How do you get a small protein to grip a long, oily surface studded with positive charges? That is the problem posed by this site on a Tim44-like domain-containing protein from Mycosphaerellaceae, where aromatic rings and leucines lie among arginines. A binder has to cover the greasy parts without stranding the charged ones.

The target: MAGKPRQKPQQSISIQQKQAMKKMQASGELLDHVGLLEGTFVPPTGERLPPLFSDPRARWKVVRYQFKSWLGIFQSRLTAYWFVKPRLKLEVGKTPRIAKELYEEMYAAFANGNMAAMSGKVAPGLMRSLNDRIAQRTPNTHLQWKLHKYIGSPECVSYKFAMPEVKGPNTTRTGLMQAVVRIKSQQSLLQVRRQKMRDPATNQQVVAEVPIDRNGKEIQNFDREVEEKKNMKTMVEYFVIERLLIKGQLGSWRAWGTTQEADLAKLLKAEREKKALMSGESATP

The starting design, a 63-residue minibinder: MTLEEYKQYRAMLKQFAKVFKEKADKAKREGDDDYPYIKMLYEDAKLLYRLAHEIIELEEAMQ

The predicted pose of the binder on its target:
């Protein structure tokens, strides 16, 4: 049993998020399980679009879905800009830099196996997940993560603000800001084993880092550039950062996690299945 | 959503795009830190206008 034993029909993501934010407003604490705000949308790349020009009805369905999705995003952004007074510092233009810095710090700390420096910079759920992964490593094994370059500049591709109560004095307002930043990079990951070795010159024990392969064997004739190139990966990640508004005061930005591009074919399939289910349910008041 | 509702949204979104274009131009001239956000609202309104327009054209063609 994974710790959530309730047995009722699953509510929409919007309803669940509203309930979680109401609990947060009442308690003054952020709940781990708020999740991504409803309507957060990462546009698919062209490869994932269905062929549209041979079927006007299919195109009509896709465009209606896109309109509904983007309308929700726009309403959220408009609410944050126009209806909260005095106007909050939204920092949209700063989010790529902030995300880049958190991204670098988080993965460096994760690779080193010590997340202490990230206290207050990582959401509690992500912190727990990363610490669990660190705890599962082979003893004395560490990772050397290297970011070789960014491909282009990081870009904020979604920015959303949700506040369950817009009315009332600013001192009672609670809300959540989330930005999704697309980060393209080239990275490499090497394994090392820390072990005590005797220095033949001084006869003293020192801690040495010995590079190892995926099988745990020492790499003979180690050449860092060769091994980094062998393990080089091009990464495209949608990094999510968030910021809390608690009782009218904005907190600092922190890493929430990552997300994926929307898969329109799967979303359209899910919409058809939901519509068919609701047709069976529409016969009951 | 009905065809008439899409037409209402299209008209409203055109006005939002106009408003946010003017606000974005002012924010850029004045070095307002909110310029990137205002520009994003402008781009949102433009995209939504185009999507609503396409829906209207498709629905009228399928009459």
């Amino acid at each position: 049993m994974a710790g959530k034993p309730r047995q009722k029909p699953q509510q929409s993501i919007s309803i669940q998020q509203k309930q979680a934010m109401k609990k947060m407003q009442a308690s003054g604490e952020l709940l781990d399980h708020v999740g991504l705000l409803e309507g957060t949308f990462v546009p698919p790349t062209g490869e994932r679009l269905p062929p549209l020009f041979s079927d006007p009805r299919a195109r009509w369905k896709v465009v209606r879905y896109q309109f509904k999705s983007w309308l929700g995003i726009f309403q959220s952004r408009l609410t944050a800009y126009w209806f909260v007074k005095p106007r909050l510092k939204l920092e949209v233009g700063k989010t790529p830099r902030i995300a880049k810095e958190l991204y670098e710090e988080m993965y460096a700390a994760f690779a080193n196996g010590n997340m202490a420096a990230m206290s207050g910079k990582v959401a509690p759920g992500l912190m727990r997940s990363l610490n669990d992964r660190i705890a599962q490593r082979t003893p004395n094994t560490h990772l050397q993560w290297k970011l070789h370059k960014y491909i282009g500049s990081p870009e904020c591709v979604s920015y959303k603000f949700a506040m369950p109560e817009v009315k009332g004095p600013n001192t009672t307002r609670t809300g959540l800001m989330q930005a999704v930043v697309r980060i393209k990079s080239q990275q490499s990951l090497l394994q090392v084993r820390r072990q005590k070795m005797r220095d033949p010159a001084t006869n003293q024990q020192v801690v040495a880092e010995v590079p190892i392969d995926r099988n745990g064997k020492e790499i003979q004739n180690f050449d860092r550039e060769v091994e980094e190139k062998k393990n080089m990966k091009t990464m495209v990640e949608y990094f999510v950062i968030e910021r809390l508004l608690i009782k009218g005061q904005l907190g600092s930005w922190r890493a929430w996690g990552t997300t994926q591009e929307a898969d329109l074919a799967k979303l359209l399939k899910a919409e058809r299945e939901k519509k068919a289910l609701m047709s069976g349910e529409s016969a009951t008041p | 959503m009905t065809l008439e509702e899409y037409k209402q949204y299209r008209a409203m979104l055109k006005q939002f795009a106009k408003v946010f274009k003017e606000k974005a131009d002012k924010a850029k001239r004045e070095g307002d830190d909110d310029y990137p956000y205002i520009k994003m609202l402008y781009e949102d309104a433009k995209l939504l206008y185009r999507l609503a327009h396409e829906i209207i054209e498709l629905e009228e063609a399928m009459q």

The binder's second helix runs along the site, from the target's R87 and Y81, past F74 and F67, to W60, with its first helix alongside. Each step makes one edit to the incumbent, the best design so far. Every structure here is modeled, so every effect on binding is a prediction rather than a measurement.

The first step is L48F, and the predicted call is much weaker binding. The binder's L48 sits midway along the second helix, among the target's F67, W70, L71 and F74. With phenylalanine there, no reliable bound arrangement emerges. The ring may be too bulky for that space.

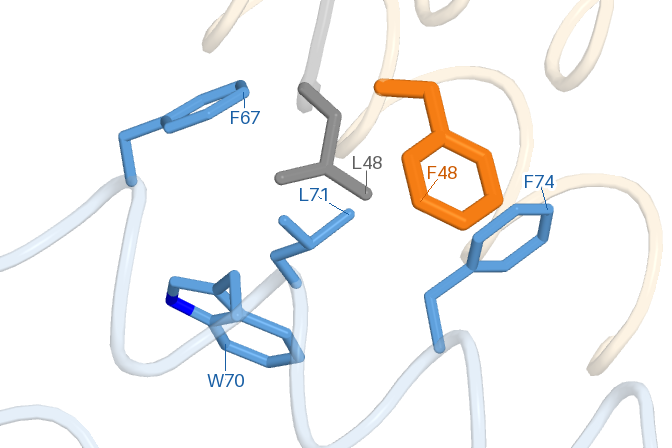
L48F overlaid on the earlier design's pose, with the old side chain gray, the new one orange, and target residues F67, W70, L71 and F74 blue. Here and below, any dashes link polar atoms that lie close in one sampled model; only those that persist from model to model count as bonds in the text.

The I55L variant is expected to keep the incumbent's affinity. Isoleucine, late in the second helix, rests against the target's V63, R64 and F67. Leucine keeps these and adds W60, but the extra contact brings no clear benefit, and isoleucine stays.

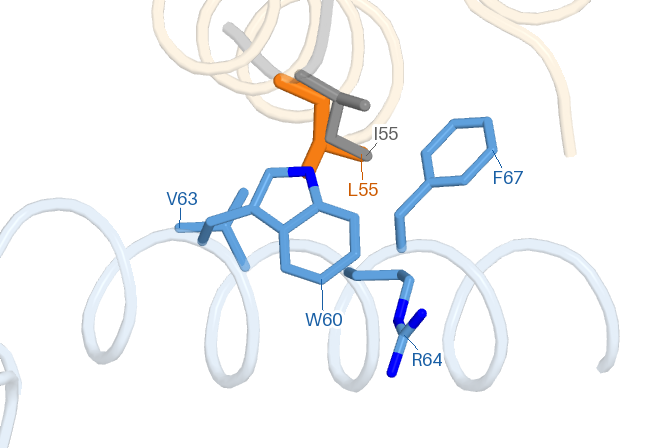
I55L with the target's W60, V63, R64 and F67.

Put V19L into the first helix and predicted affinity holds. Valine only grazes the target's W82, while the longer leucine settles against it. That is not enough to displace the incumbent.

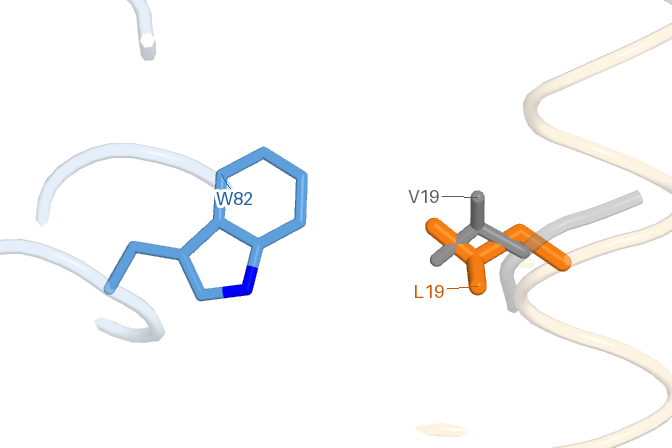
V19L beside the target's W82.

With L41F, computed affinity increases. The new ring on the second helix meets the same target residues as leucine: F74, R77, L78 and Y81. Its broad face probably fits this aromatic and arginine-lined patch more fully. Nearby, the binder's D34 gains a hydrogen bond to the target's Y81 and the binder's Y37 reaches R87, although the first helix gives up some contact. L41F is carried forward.

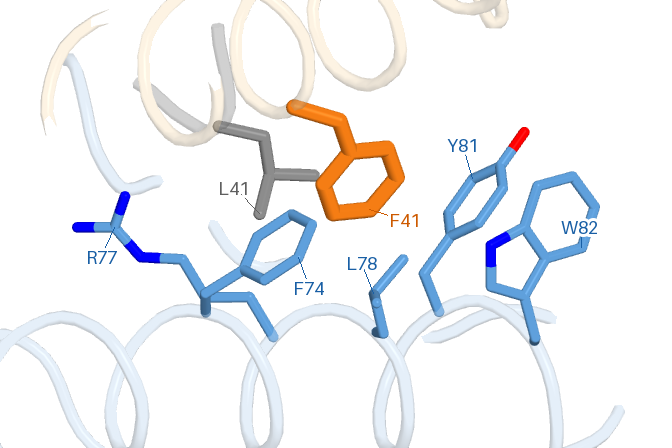
L41F with the target's F74, R77, L78, Y81 and W82.

Next comes K23E, where the prediction is reduced binding. In the incumbent, this first-helix lysine has no lasting contact with the target, and glutamate makes none either. Contacts shift elsewhere in both directions, without clearly explaining the loss. Lysine stays.

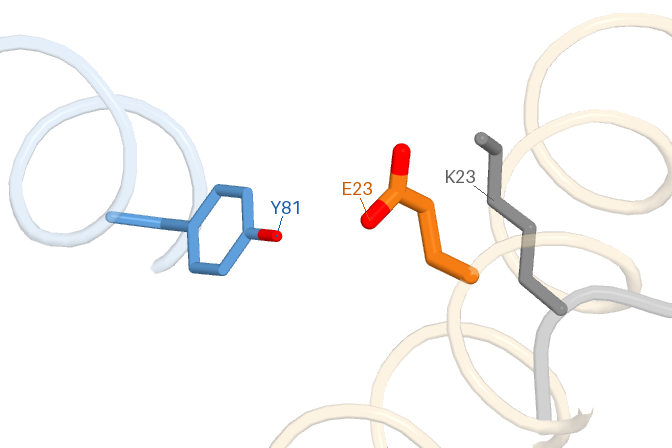
K23E near the target's Y81.

L48F, now tried alongside F41, is predicted to lose a great deal of affinity. This time the ring is seen touching the target's F67, W70, L71 and F74, just as leucine does. However, the binder's L13, F16 and L51 lose their hold on F67, F74 and W70, respectively. The larger side chain seems to push its neighbors off the surface, so leucine remains.

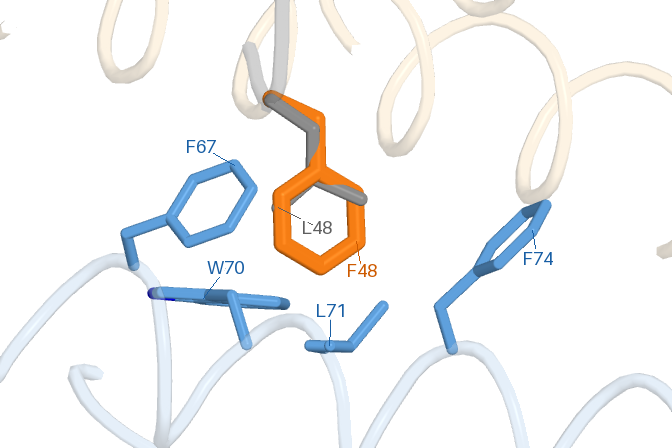
L48F among the target's F67, W70, L71 and F74.

When L13Y goes into the first helix, modeled affinity rises. Leucine touches the target's F67, whereas tyrosine lies against L71 and F74. The longer aromatic side chain plausibly covers this oily stretch better from the first helix. The binder's Y37 also picks up the target's L88, and the variant becomes the incumbent.

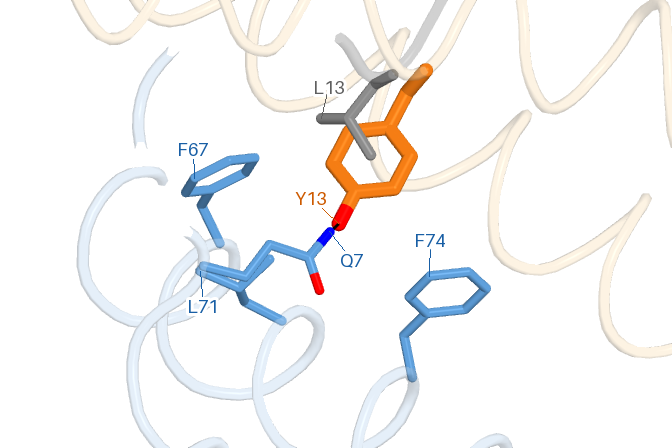
L13Y with the target's Q7, F67, L71 and F74.

The D34Y variant's predicted affinity drops sharply. Aspartate, near the start of the second helix, forms a salt bridge with the target's R87 and a hydrogen bond with Y81. The tyrosine variant yields no trustworthy complex, so its contacts are unknown. Lost charge and added bulk are both plausible causes, and the edit is dropped.

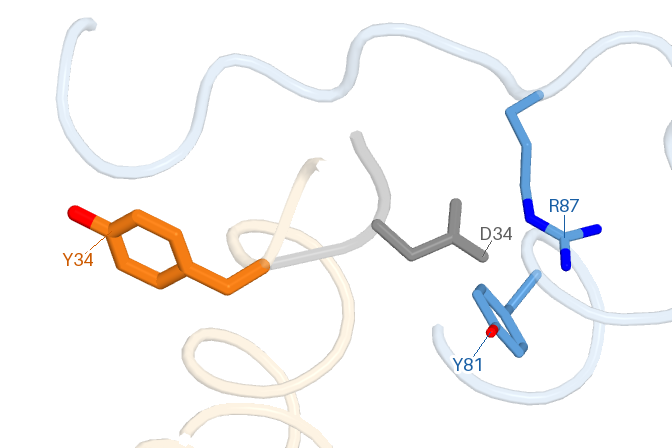
D34Y overlaid on the earlier design's pose, with the target's Y81 and R87.

For L58K, the predicted call is no real change. Near the end of the second helix, leucine touches the target's L52, P56, R59 and W60, while lysine keeps only W60. The binder also loses E54's salt bridge to R59 and E59's hydrogen bond to W60. This end appears forgiving, but the incumbent stands.

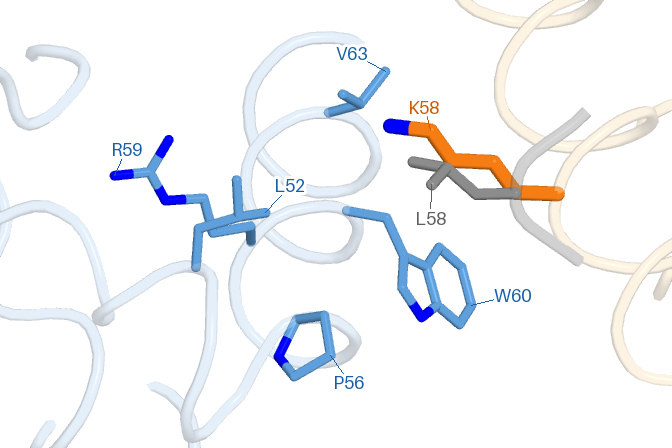
L58K with the target's L52, P56, R59, W60 and V63.

The L47M variant is expected to gain affinity. Both side chains reach from the middle of the second helix to the target's W70, and the binder's Y9 loses touch with L71, so the contacts alone don't explain the gain. Methionine's flexible, sulfur-bearing chain may conform better to the tryptophan ring. M47 joins F41 and Y13 in the incumbent.

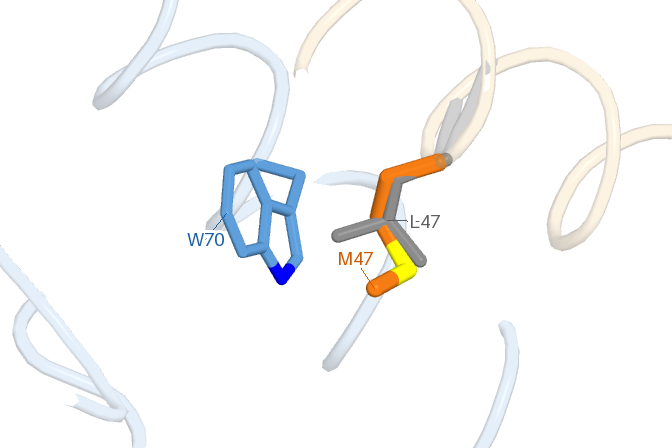
L47M against the target's W70.

Introduce E59Q near the binder's C-terminus and computed affinity stays level. Like glutamate, glutamine lies against the target's W60 and hydrogen-bonds to it, so that bond apparently needs no charge. The incumbent is unchanged.

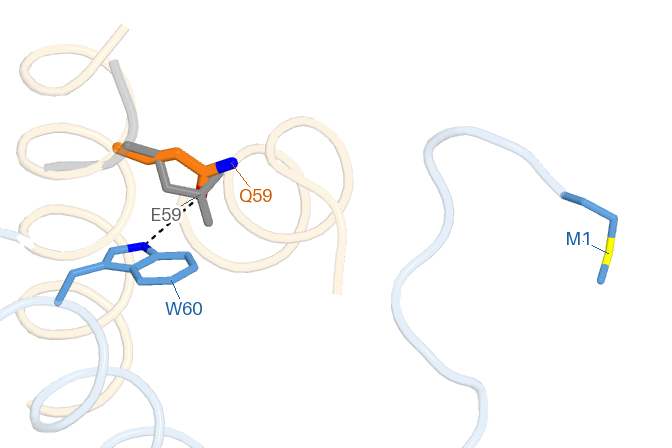
E59Q with the target's M1 and W60.

With F41I, predicted affinity falls steeply. Isoleucine still meets the target's F74, R77 and Y81, but misses L78. The binder's F20 now touches L78 and Y81, while the D34 hydrogen bond to Y81 and the Y37 contact with R87, both of which arrived with phenylalanine, disappear. The ring seems to help seat this whole region, and it stays.

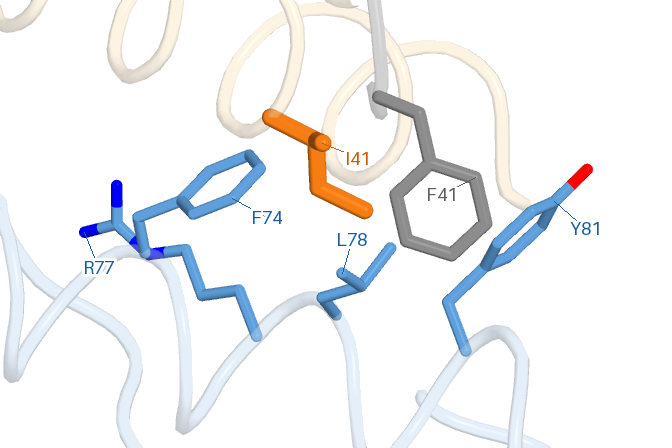
F41I with the target's F74, R77, L78 and Y81.

The next step, L58Q, is predicted to do little to binding. Glutamine keeps the target's W60, lets go of L52 and R59, and hydrogen-bonds to R64. The binder's E59 also gains a salt bridge to R64, while its Y6 loses a hydrogen bond there. The trades appear to cancel, and leucine is retained.

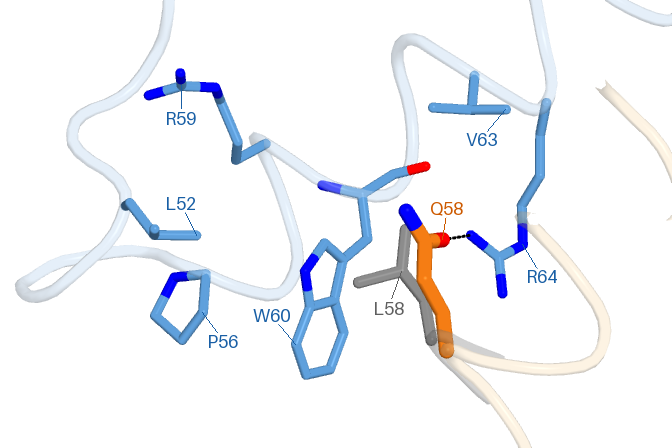
L58Q with the target's L52, P56, R59, W60, V63 and R64.

The F41V variant is expected to lose much of its affinity. Valine reaches only the target's F74, abandoning R77, L78 and Y81, and the binder's D34 and Y37 suffer the same losses as with isoleucine. Both substitutes are smaller than phenylalanine and branch next to the backbone, which probably costs reach and helix stability. Phenylalanine stays.

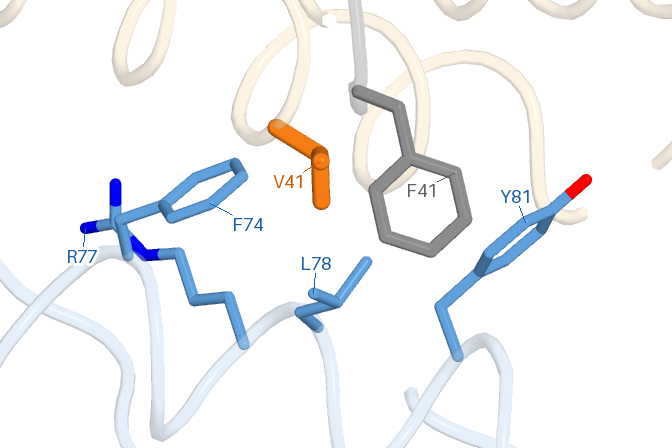
F41V with the target's F74, R77, L78 and Y81.

When you put D34E into the binder, modeled affinity holds. Glutamate preserves both the salt bridge to the target's R87 and the hydrogen bond to Y81. Set beside the tyrosine result, this suggests that an acidic group matters more than its exact reach. The incumbent keeps aspartate.

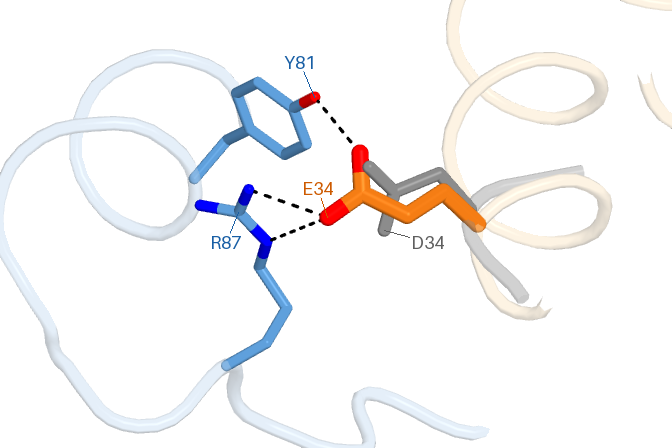
D34E with the target's Y81 and R87.

The M40Q variant's predicted affinity is maintained. On the second helix, methionine touches the target's R77 and L90, while glutamine touches R77 and V92. The binder's D44 gains a hydrogen bond to W70 as other contacts loosen. A polar side chain seems acceptable here, but it is not adopted.

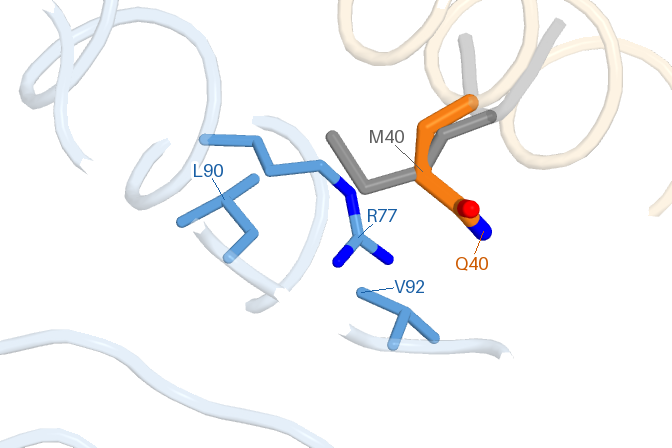
M40Q with the target's R77, L90 and V92.

For Y9L, the predicted call is essentially unchanged binding. Leucine takes over tyrosine's contact from the first helix to the target's F67, though the binder's M1 slips off that ring. Either side chain appears to supply enough nonpolar surface, and tyrosine stays.

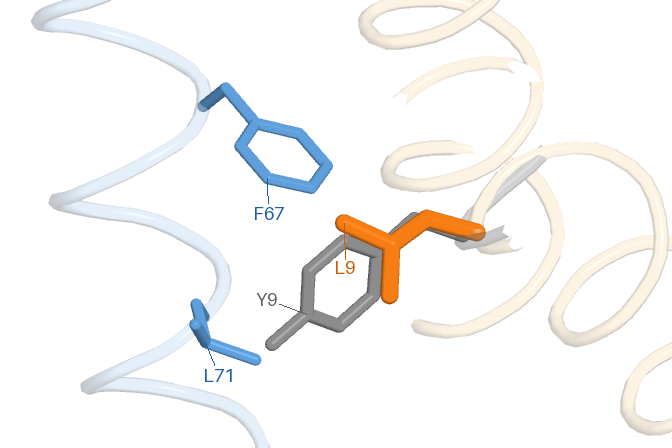
Y9L with the target's F67 and L71.

The best design overall carries L13Y, L41F and L47M. It is predicted to bind far better than the starting design, and its interface is modeled with confidence.

Its sequence: MTLEEYKQYRAMYKQFAKVFKEKADKAKREGDDDYPYIKMFYEDAKMLYRLAHEIIELEEAMQ

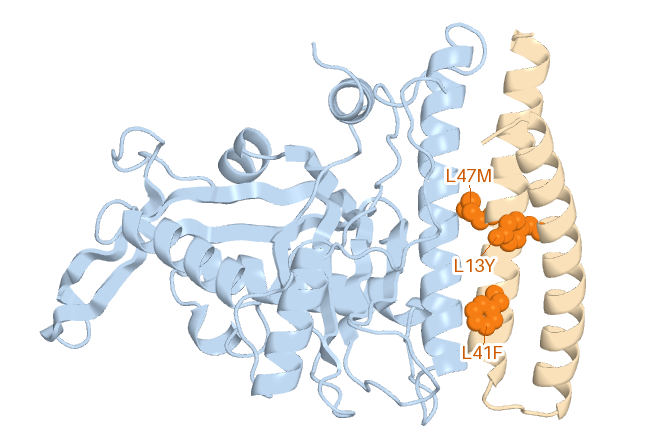
The final complex, with the target pale blue, the binder pale orange, and side chains that differ from the start as orange spheres.

So what does this target want? The predictions favor a nonpolar core with side chains matched to each spot. That means phenylalanine at binder position 41, against the target's F74, R77, L78 and Y81, and leucine at 48, among F67, W70, L71 and F74. They also favor tyrosine at 13 to cover L71 and F74, and methionine at 47 beside W70.

Around that core, the modeled binder answers arginines with acids. Aspartate or glutamate at position 34 pairs with the target's R87, and the binder's D44 and E54 pair with R77 and R59, although neither of those is edited directly. Binder positions 9, 19, 40, 55, 58 and 59 tolerate the alternatives tried, with no clear predicted gain.

The predictions argue against phenylalanine at 48, small branched side chains at 41, tyrosine at 34 and, for less clear reasons, glutamate at 23. An aromatic ring is favored at one core position and penalized at another, so judge each side chain by how it fits and what it does to its neighbors.